Shaping a minibinder against the carbapenem biosynthesis protein CpmH

The target is CpmH from Symbiopectobacterium, or possibly one domain of it: MLLLLSWVALFPSSLWAQPTNSDYQRALRDYFSVEPAHCLGVKQWPVYSHAQDAPWITGRMQALVDAGLAWETRQGENIVYQLTPEAEPMWRTAGDLCFGRMKLNSIITIEPVAQGIKAVYFTYRLTQLAPWANNASLRFAFSEADNLIAGSTKTRYSATFRITKQGKLMLHSPPIPIELDF

The starting binder has 64 residues: SRELRRLFRRRYEFIMYRLRQFLENGDDSEASKRELMEIMMDMRNYMKNLGDFLKEEAEEEEEE

Folding the sequences together gives this model.
Amino acid sequence: MLLLLSWVALFPSSLWAQPTNSDYQRALRDYFSVEPAHCLGVKQWPVYSHAQDAPWITGRMQALVDAGLAWETRQGENIVYQLTPEAEPMWRTAGDLCFGRMKLNSIITIEPVAQGIKAVYFTYRLTQLAPWANNASLRFAFSEADNLIAGSTKTRYSATFRITKQGKLMLHSPPIPIELDF
Amino acid sequence: SRELRRLFRRRYEFIMYRLRQFLENGDDSEASKRELMEIMMDMRNYMKNLGDFLKEEAEEEEEE
């Protein structure tokens, strides 16, 4: 009688643990904790500009001046852009002008997409936002930054995870935006 | 206004530059897939914002 109850306890106790919502949240938080900061991609300073440069290139440099990150001087026929004293330490530390970091905001849904693979649909929050990144000229000239800032808590992303035999999550496909409403 | 039209033109030229770089150098890597999705999102947002701007200009001209 007691031996049968012991066997029933052993047999009903499945080892097939399914990952929970909290497990997916932890996996995404871990991913974003090591993701590099988002930066403008202006790595080389000073920047030399000529009047014949493409207008979008010049427009980006002028936006950095408007945001207080650069100043311009004339050297002959060139315009030279240099980092301001306020911006230089940030560039020296990071090798770029970094404006924020993505973190998980919330999971929307989790869907099976293949054998042992789940897609997680979520929103992000942009954190550690540099105050200068809200400058209107800068956001207009750097549309990729504008979209990331505007998309905080709104733009949908997906990532996929493989579930191991031990019930652990391993990243299968990293986060990408999926906010296309065609 | 003339200044806003110039800013929209500059943004268009950047988006097209980015798309050309993707078409020339993109592959099936996860980084390239993300880049494509970002370009497409940027194009969609551009078209919406440009449309809103042109609608506002047309309404201002009618009021004048």

The binder meets the target with two helices. The first lies against a helical surface that includes target residues W56, R60, F140 and E144. The second reaches the target's S143 and N147 and follows its loop from P174 to L180.

All structures here are predicted, and every verdict on binding is computed from them, not measured. Each candidate makes substitutions in the parent sequence, the best binder so far, and is compared with it.

What happens with F to Y at position 14 and E to H at position 30? F14 rests against the target's W56, R60 and E144, and E30 against its P174.

Result: The pair is expected to enhance affinity and becomes the parent sequence. Y14 keeps the ring's contacts and adds hydrogen bonds to target R60 and E144, while H30 bonds to the target backbone at P175. A hydroxyl plausibly suits this partly charged patch, though either substitution could be responsible.

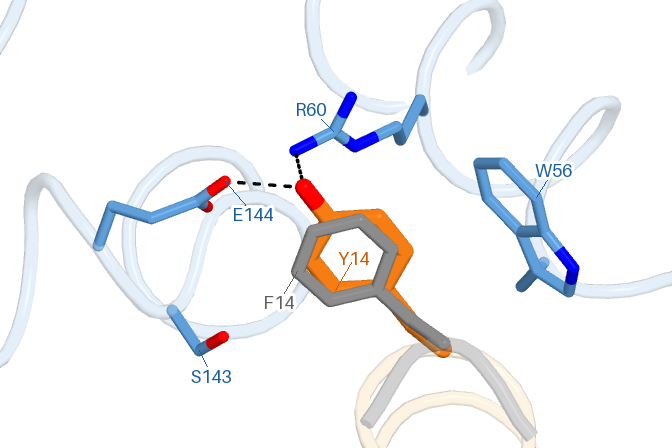
F to Y at position 14 beside target W56, R60 and E144, with the old side chain gray, the new one orange and target residues blue. Throughout, dashed lines are the polar contacts of just the one model drawn; only those that persist from model to model count as bonds in the text.

How about R to K at position 34 with M to L at position 41? R34 touches target I176 and forms a salt bridge with target E35. M41 contacts the target's T155, P177, E179 and L180.

Result: Enhanced affinity is expected, and both substitutions carry forward. Yet K34 loses the salt bridge, and L41 only grazes the target. Binder K33 now reaches I176, and H30 shifts its hydrogen bond to the P174 backbone, so the second helix may sit better along the loop.

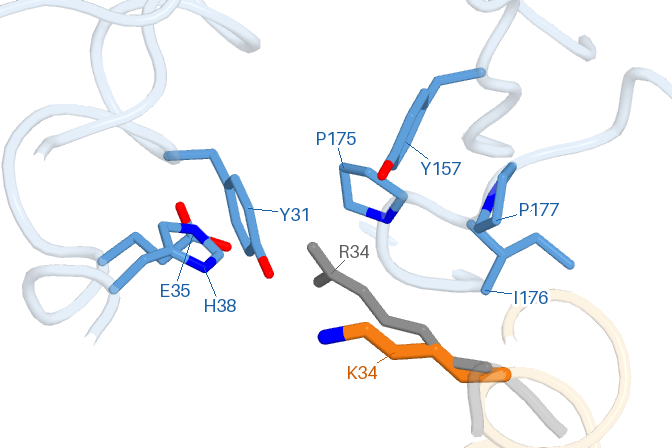
R to K at position 34, near target E35 and I176.

What follows from R to V at position 10 and H to Y at position 30? R10 lies across target P55, W56 and G59, hydrogen bonding to Q62 and the P55 backbone. H30 nestles against target S173, P174 and I176.

Result: This candidate is expected to reduce affinity. Valine is short and cannot make arginine's hydrogen bonds. Y30 bonds to the P175 backbone in place of P174 and leaves S173 and I176, so the larger ring may fit less snugly.

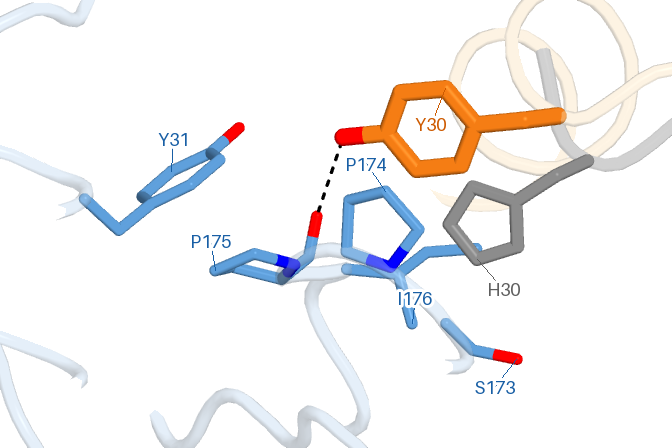
H to Y at position 30, with target S173 through I176.

Next, what of F to P at position 8 and L to F at position 41? F8 sits against target F140, while L41 skims target T155, P177 and E179.

Result: A large reduction in affinity is expected, and the model cannot place the binder reliably. Proline lacks the backbone hydrogen a helix needs and probably disturbs the first helix. The bulkier F41 could also crowd the loop.

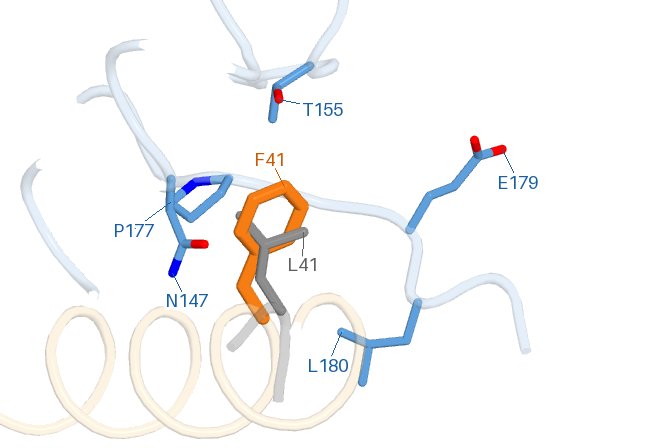
L to F at position 41, near target T155, P177 and E179.

How does the binder respond to K to L at position 33 and K to I at position 34? Both lysines lean on target I176.

Result: The substitutions are expected to reduce affinity. Both new residues still touch I176, but binder H30 loses that contact and binder E38 leaves target P177. Lysine's flexible stem may already supply enough nonpolar surface, with branched replacements nudging the helix aside.

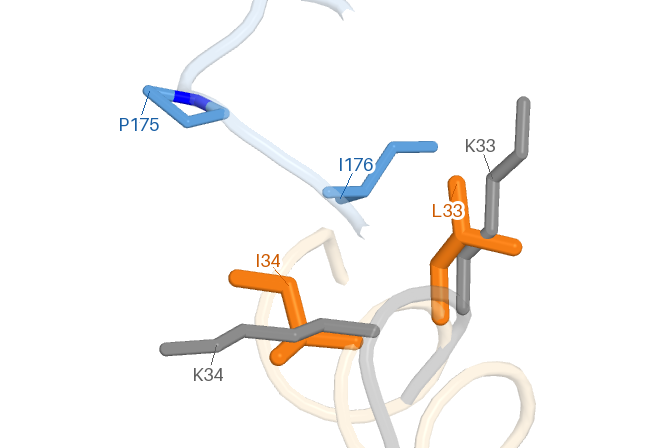
K to L at position 33 and K to I at position 34, beside target P175 and I176.

What about M to E at position 37 and N to K at position 49? M37 contacts target P177 and L180, and N49 has no consistent partner on the target.

Result: This candidate is expected to enhance affinity, making it the new parent sequence. E37 keeps methionine's contacts and hydrogen bonds to the target backbone at E179 and L180. K49 forms a salt bridge with target D146. Either addition could help, since carboxylates suit exposed backbone amides and lysine complements an acid.

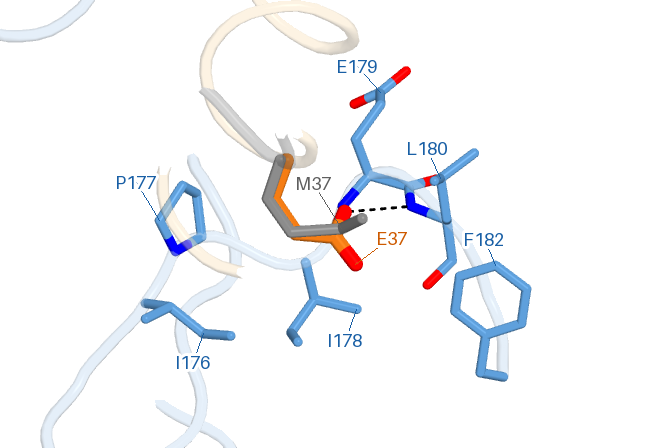
M to E at position 37, along target I176 through L180.

What comes of R to V at position 18 with M to I at position 40? R18 forms a salt bridge with target E144, and M40 lies against target E179 and L180.

Result: Expected affinity is sharply reduced, with no dependable docking arrangement. Valine cannot pair with E144, and both new residues branch close to the backbone, which helices tend to disfavor. Either effect may contribute.

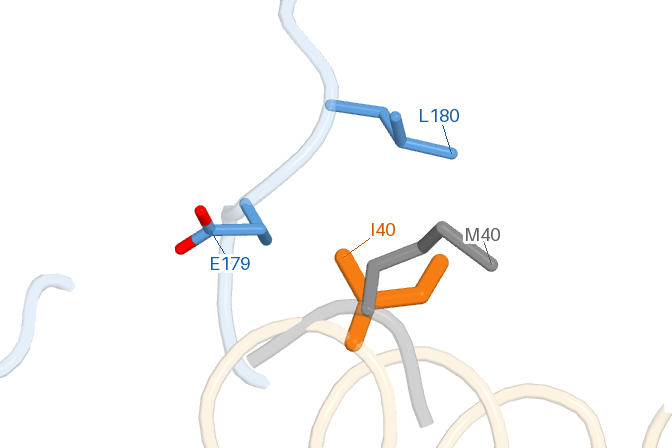
M to I at position 40, overlaid on the parent's pose near target E179 and L180.

Where do R to K at position 10 and Y to K at position 17 lead? R10 hydrogen bonds to target Q62 and the P55 backbone, and Y17 touches target W56.

Result: Affinity is expected to stay about the same, so the parent sequence stands. Both lysines contact W56, and K10 also touches P55 but makes no hydrogen bonds. Long side chains lying against the tryptophan may be enough here, which suggests that arginine's bonds are dispensable.

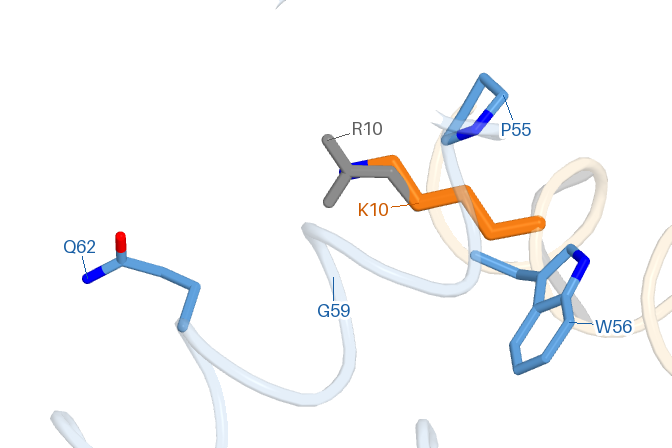
R to K at position 10, with target P55, W56, G59 and Q62.

What is the effect of E to V at position 37 and M to K at position 40? E37 bonds to the target backbone at E179 and L180, the residues that M40 also touches.

Result: Little change in affinity is expected, and neither substitution is kept. V37 retains only its contact with target P177, while K40 makes a salt bridge with E179. The new charge pair may offset the lost hydrogen bonds, or those bonds may matter little.

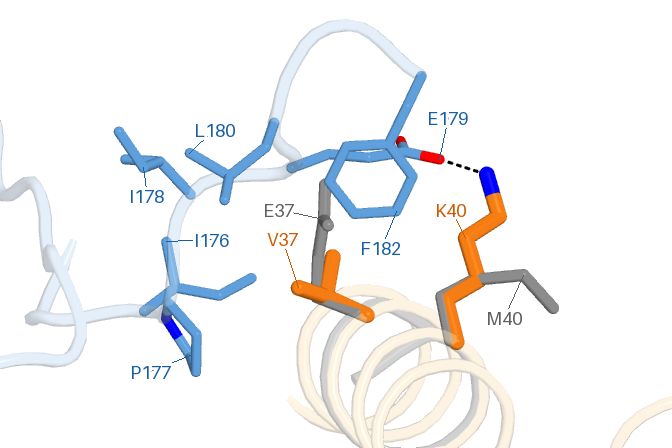
E to V at position 37 and M to K at position 40, along target I176 through L180.

How do F to L at position 8 and E to D at position 13 fare? F8 contacts target F140, and E13 just brushes target P55 and W56.

Result: The pair is expected to leave affinity essentially unchanged and is set aside. L8 still meets F140, now joined by binder L4, while D13 remains peripheral. Position 8 apparently does not need an aromatic ring.

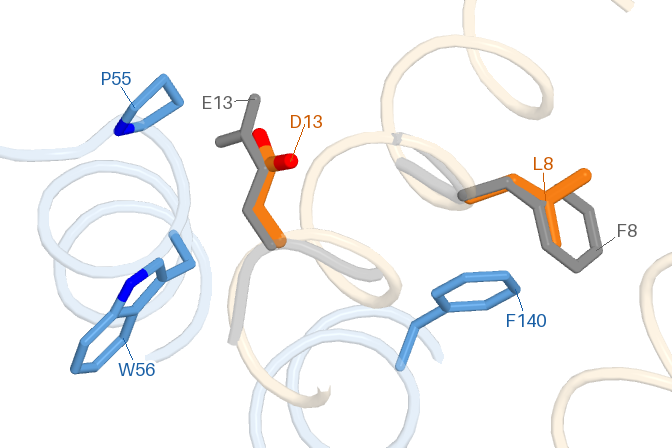
F to L at position 8 and E to D at position 13, with target P55, W56 and F140.

And F to V at position 8 with D to N at position 42? F8 lies against target F140, while D42 hydrogen bonds to target S143 and N147.

Result: Here the expectation is reduced affinity. V8 and N42 keep the same partners, but binder R18 loses its close contact with target E144. Valine's smaller size and poorer helix preference could matter, as could losing the charge that strengthens aspartate's hydrogen bonds.

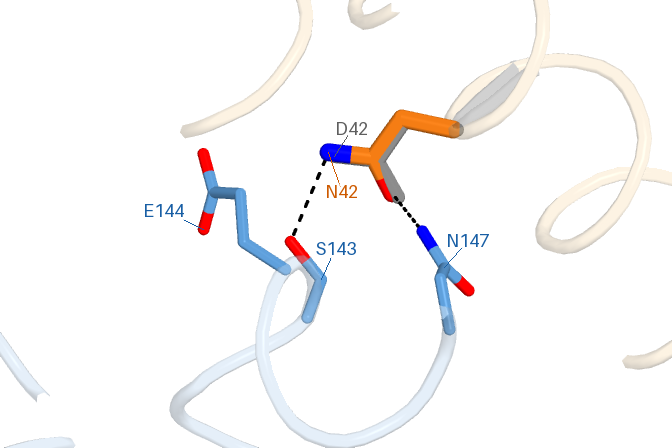
D to N at position 42, near target S143, E144 and N147.

What happens with E to M at position 37 and R to K at position 44? E37 touches target P177 and L180 and bonds to the loop backbone. R44 forms a salt bridge with target E179.

Result: No real shift in affinity is expected, and the parent remains. M37 keeps the nonpolar contacts without the hydrogen bonds, while K44 preserves the salt bridge and reaches target F182. This hints that K49 may account for more of the earlier gain than E37, though neither is tested alone.

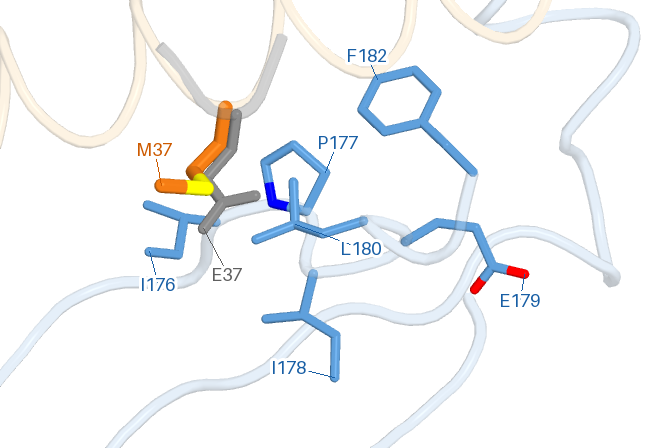
E to M at position 37, beside target P177, E179 and L180.

What about R to Y at position 18 together with E to V at position 37? R18 pairs with target E144, and E37 bonds to the target backbone at E179 and L180.

Result: The candidate is expected to reduce affinity greatly, and its position on the target becomes uncertain. V37 is tolerated alongside K40, so suspicion falls on position 18. Both candidates that remove this arginine fare very poorly, pointing to its salt bridge as a likely anchor.

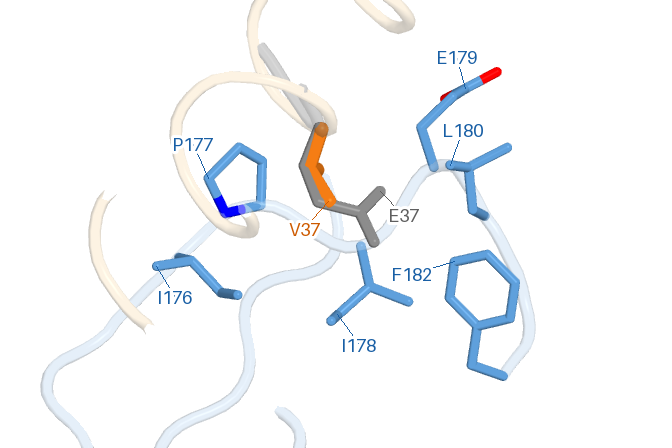
E to V at position 37, overlaid on the parent's pose along target I176 through L180.

What do E to P at position 38 and M to F at position 40 bring? E38 touches target P177, and M40 touches target E179 and L180.

Result: Reduced affinity is expected. The new residues keep those partners, but binder H30 loses target S173 and its bond to the P174 backbone. Proline may bend the second helix, although the bulk of F40 could contribute.

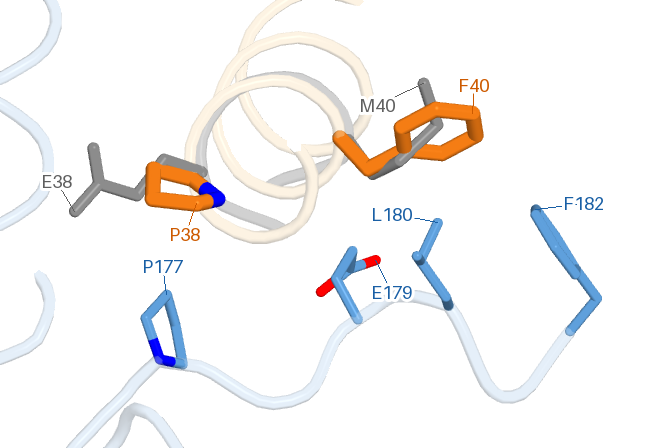
E to P at position 38 and M to F at position 40, near target P177, E179 and L180.

How about K to Y at position 33 and K to N at position 49? K33 rests on target I176, and K49 pairs with target D146.

Result: Together they are expected to reduce affinity. Y33 adds contact with target L180, but N49 has no stable partner. The missing salt bridge is a plausible cause, consistent with the gain when K49 arrives, though tyrosine may share the blame.

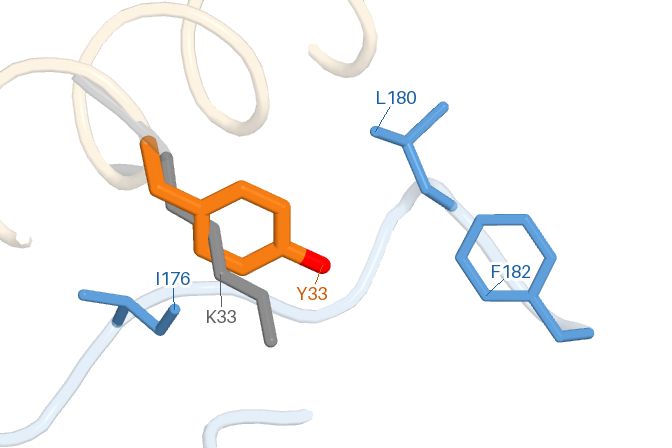
K to Y at position 33, with target I176, L180 and F182.

What follows from M to V at position 40 and L to N at position 41? M40 contacts target E179 and L180, while L41 lightly brushes target T155, P177 and E179.

Result: Affinity is expected to fall. V40 keeps its partners and N41 touches E179, so the local contacts explain little. Both residues favor helices less than those they replace, which may unsettle the second helix.

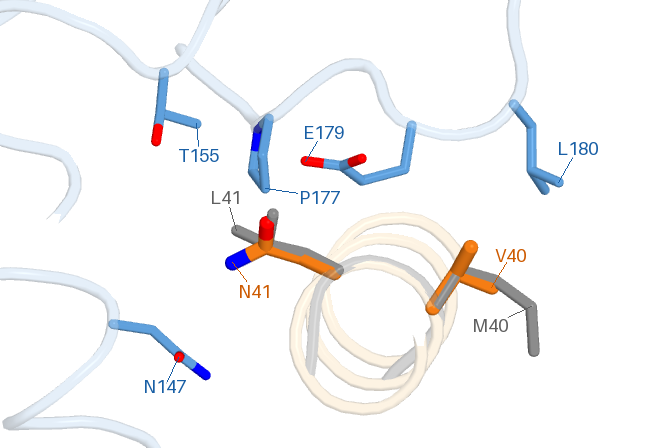
M to V at position 40 and L to N at position 41, near target T155, P177, E179 and L180.

What comes of R to A at position 11 and E to D at position 37? R11 lies against target F140 and S143, bonds to the R139 and F140 backbone, and forms a salt bridge with D146. E37 bonds to the target's loop backbone.

Result: A steep reduction in affinity is expected, and the model finds no trustworthy placement. Alanine cannot replace arginine's reach, charge or hydrogen bonds. Since position 37 accepts methionine and valine in some candidates, losing R11 is the likelier cause, though the shorter aspartate may add to it.

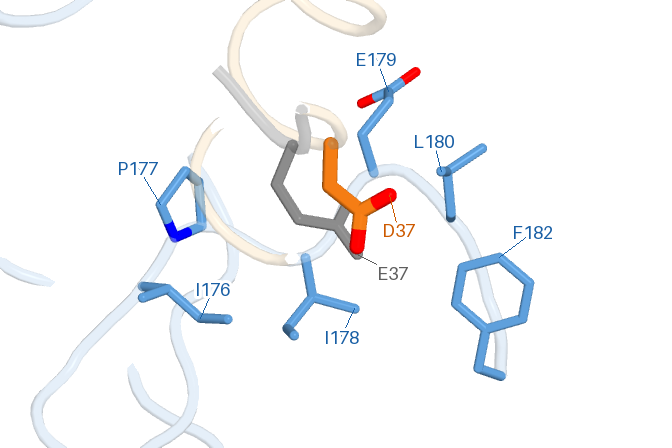
E to D at position 37, overlaid on the parent's pose beside target E179 and L180.

The best design overall comes from the sixth candidate and carries Y14, H30, K34, E37, L41 and K49. It has a confidently modelled interface and is expected to enhance affinity greatly over the start. Its sequence is: SRELRRLFRRRYEYIMYRLRQFLENGDDSHASKKELEEIMLDMRNYMKKLGDFLKEEAEEEEEE

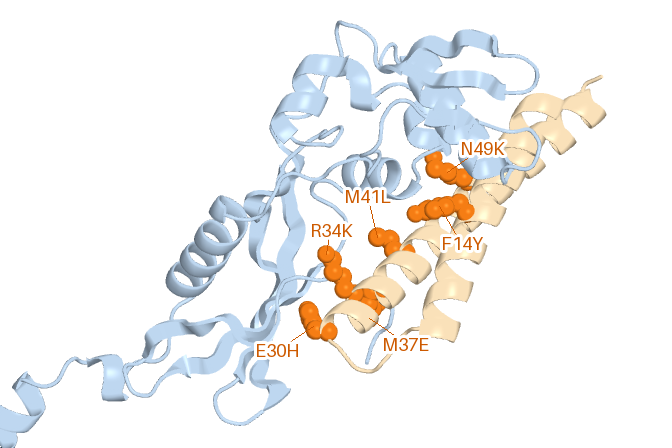
The final complex, with the target pale blue, the binder pale orange and side chains that differ from the start as orange spheres.

So what does CpmH want from a binder? Because the substitutions come in pairs, the advice on single positions is inference. The predictions favor positive side chains facing the target's acids: above all R11 at D146 and R18 at E144, supported by K49 at D146 and arginine or lysine at position 44 near E179. They also favor Y14 against target W56, R60 and E144, and D42 bonding to target S143 and N147.

Target F140 suits phenylalanine or leucine at position 8, while W56 accepts long side chains at positions 10 and 17. Along the target's loop, the predictions favor histidine at position 30, lysines at 33 and 34, glutamate or methionine at 37, methionine at 40 and leucine at 41. They argue against removing R11 or R18, putting proline in either helix, or assuming that a bulkier or more hydrophobic side chain along the loop will help.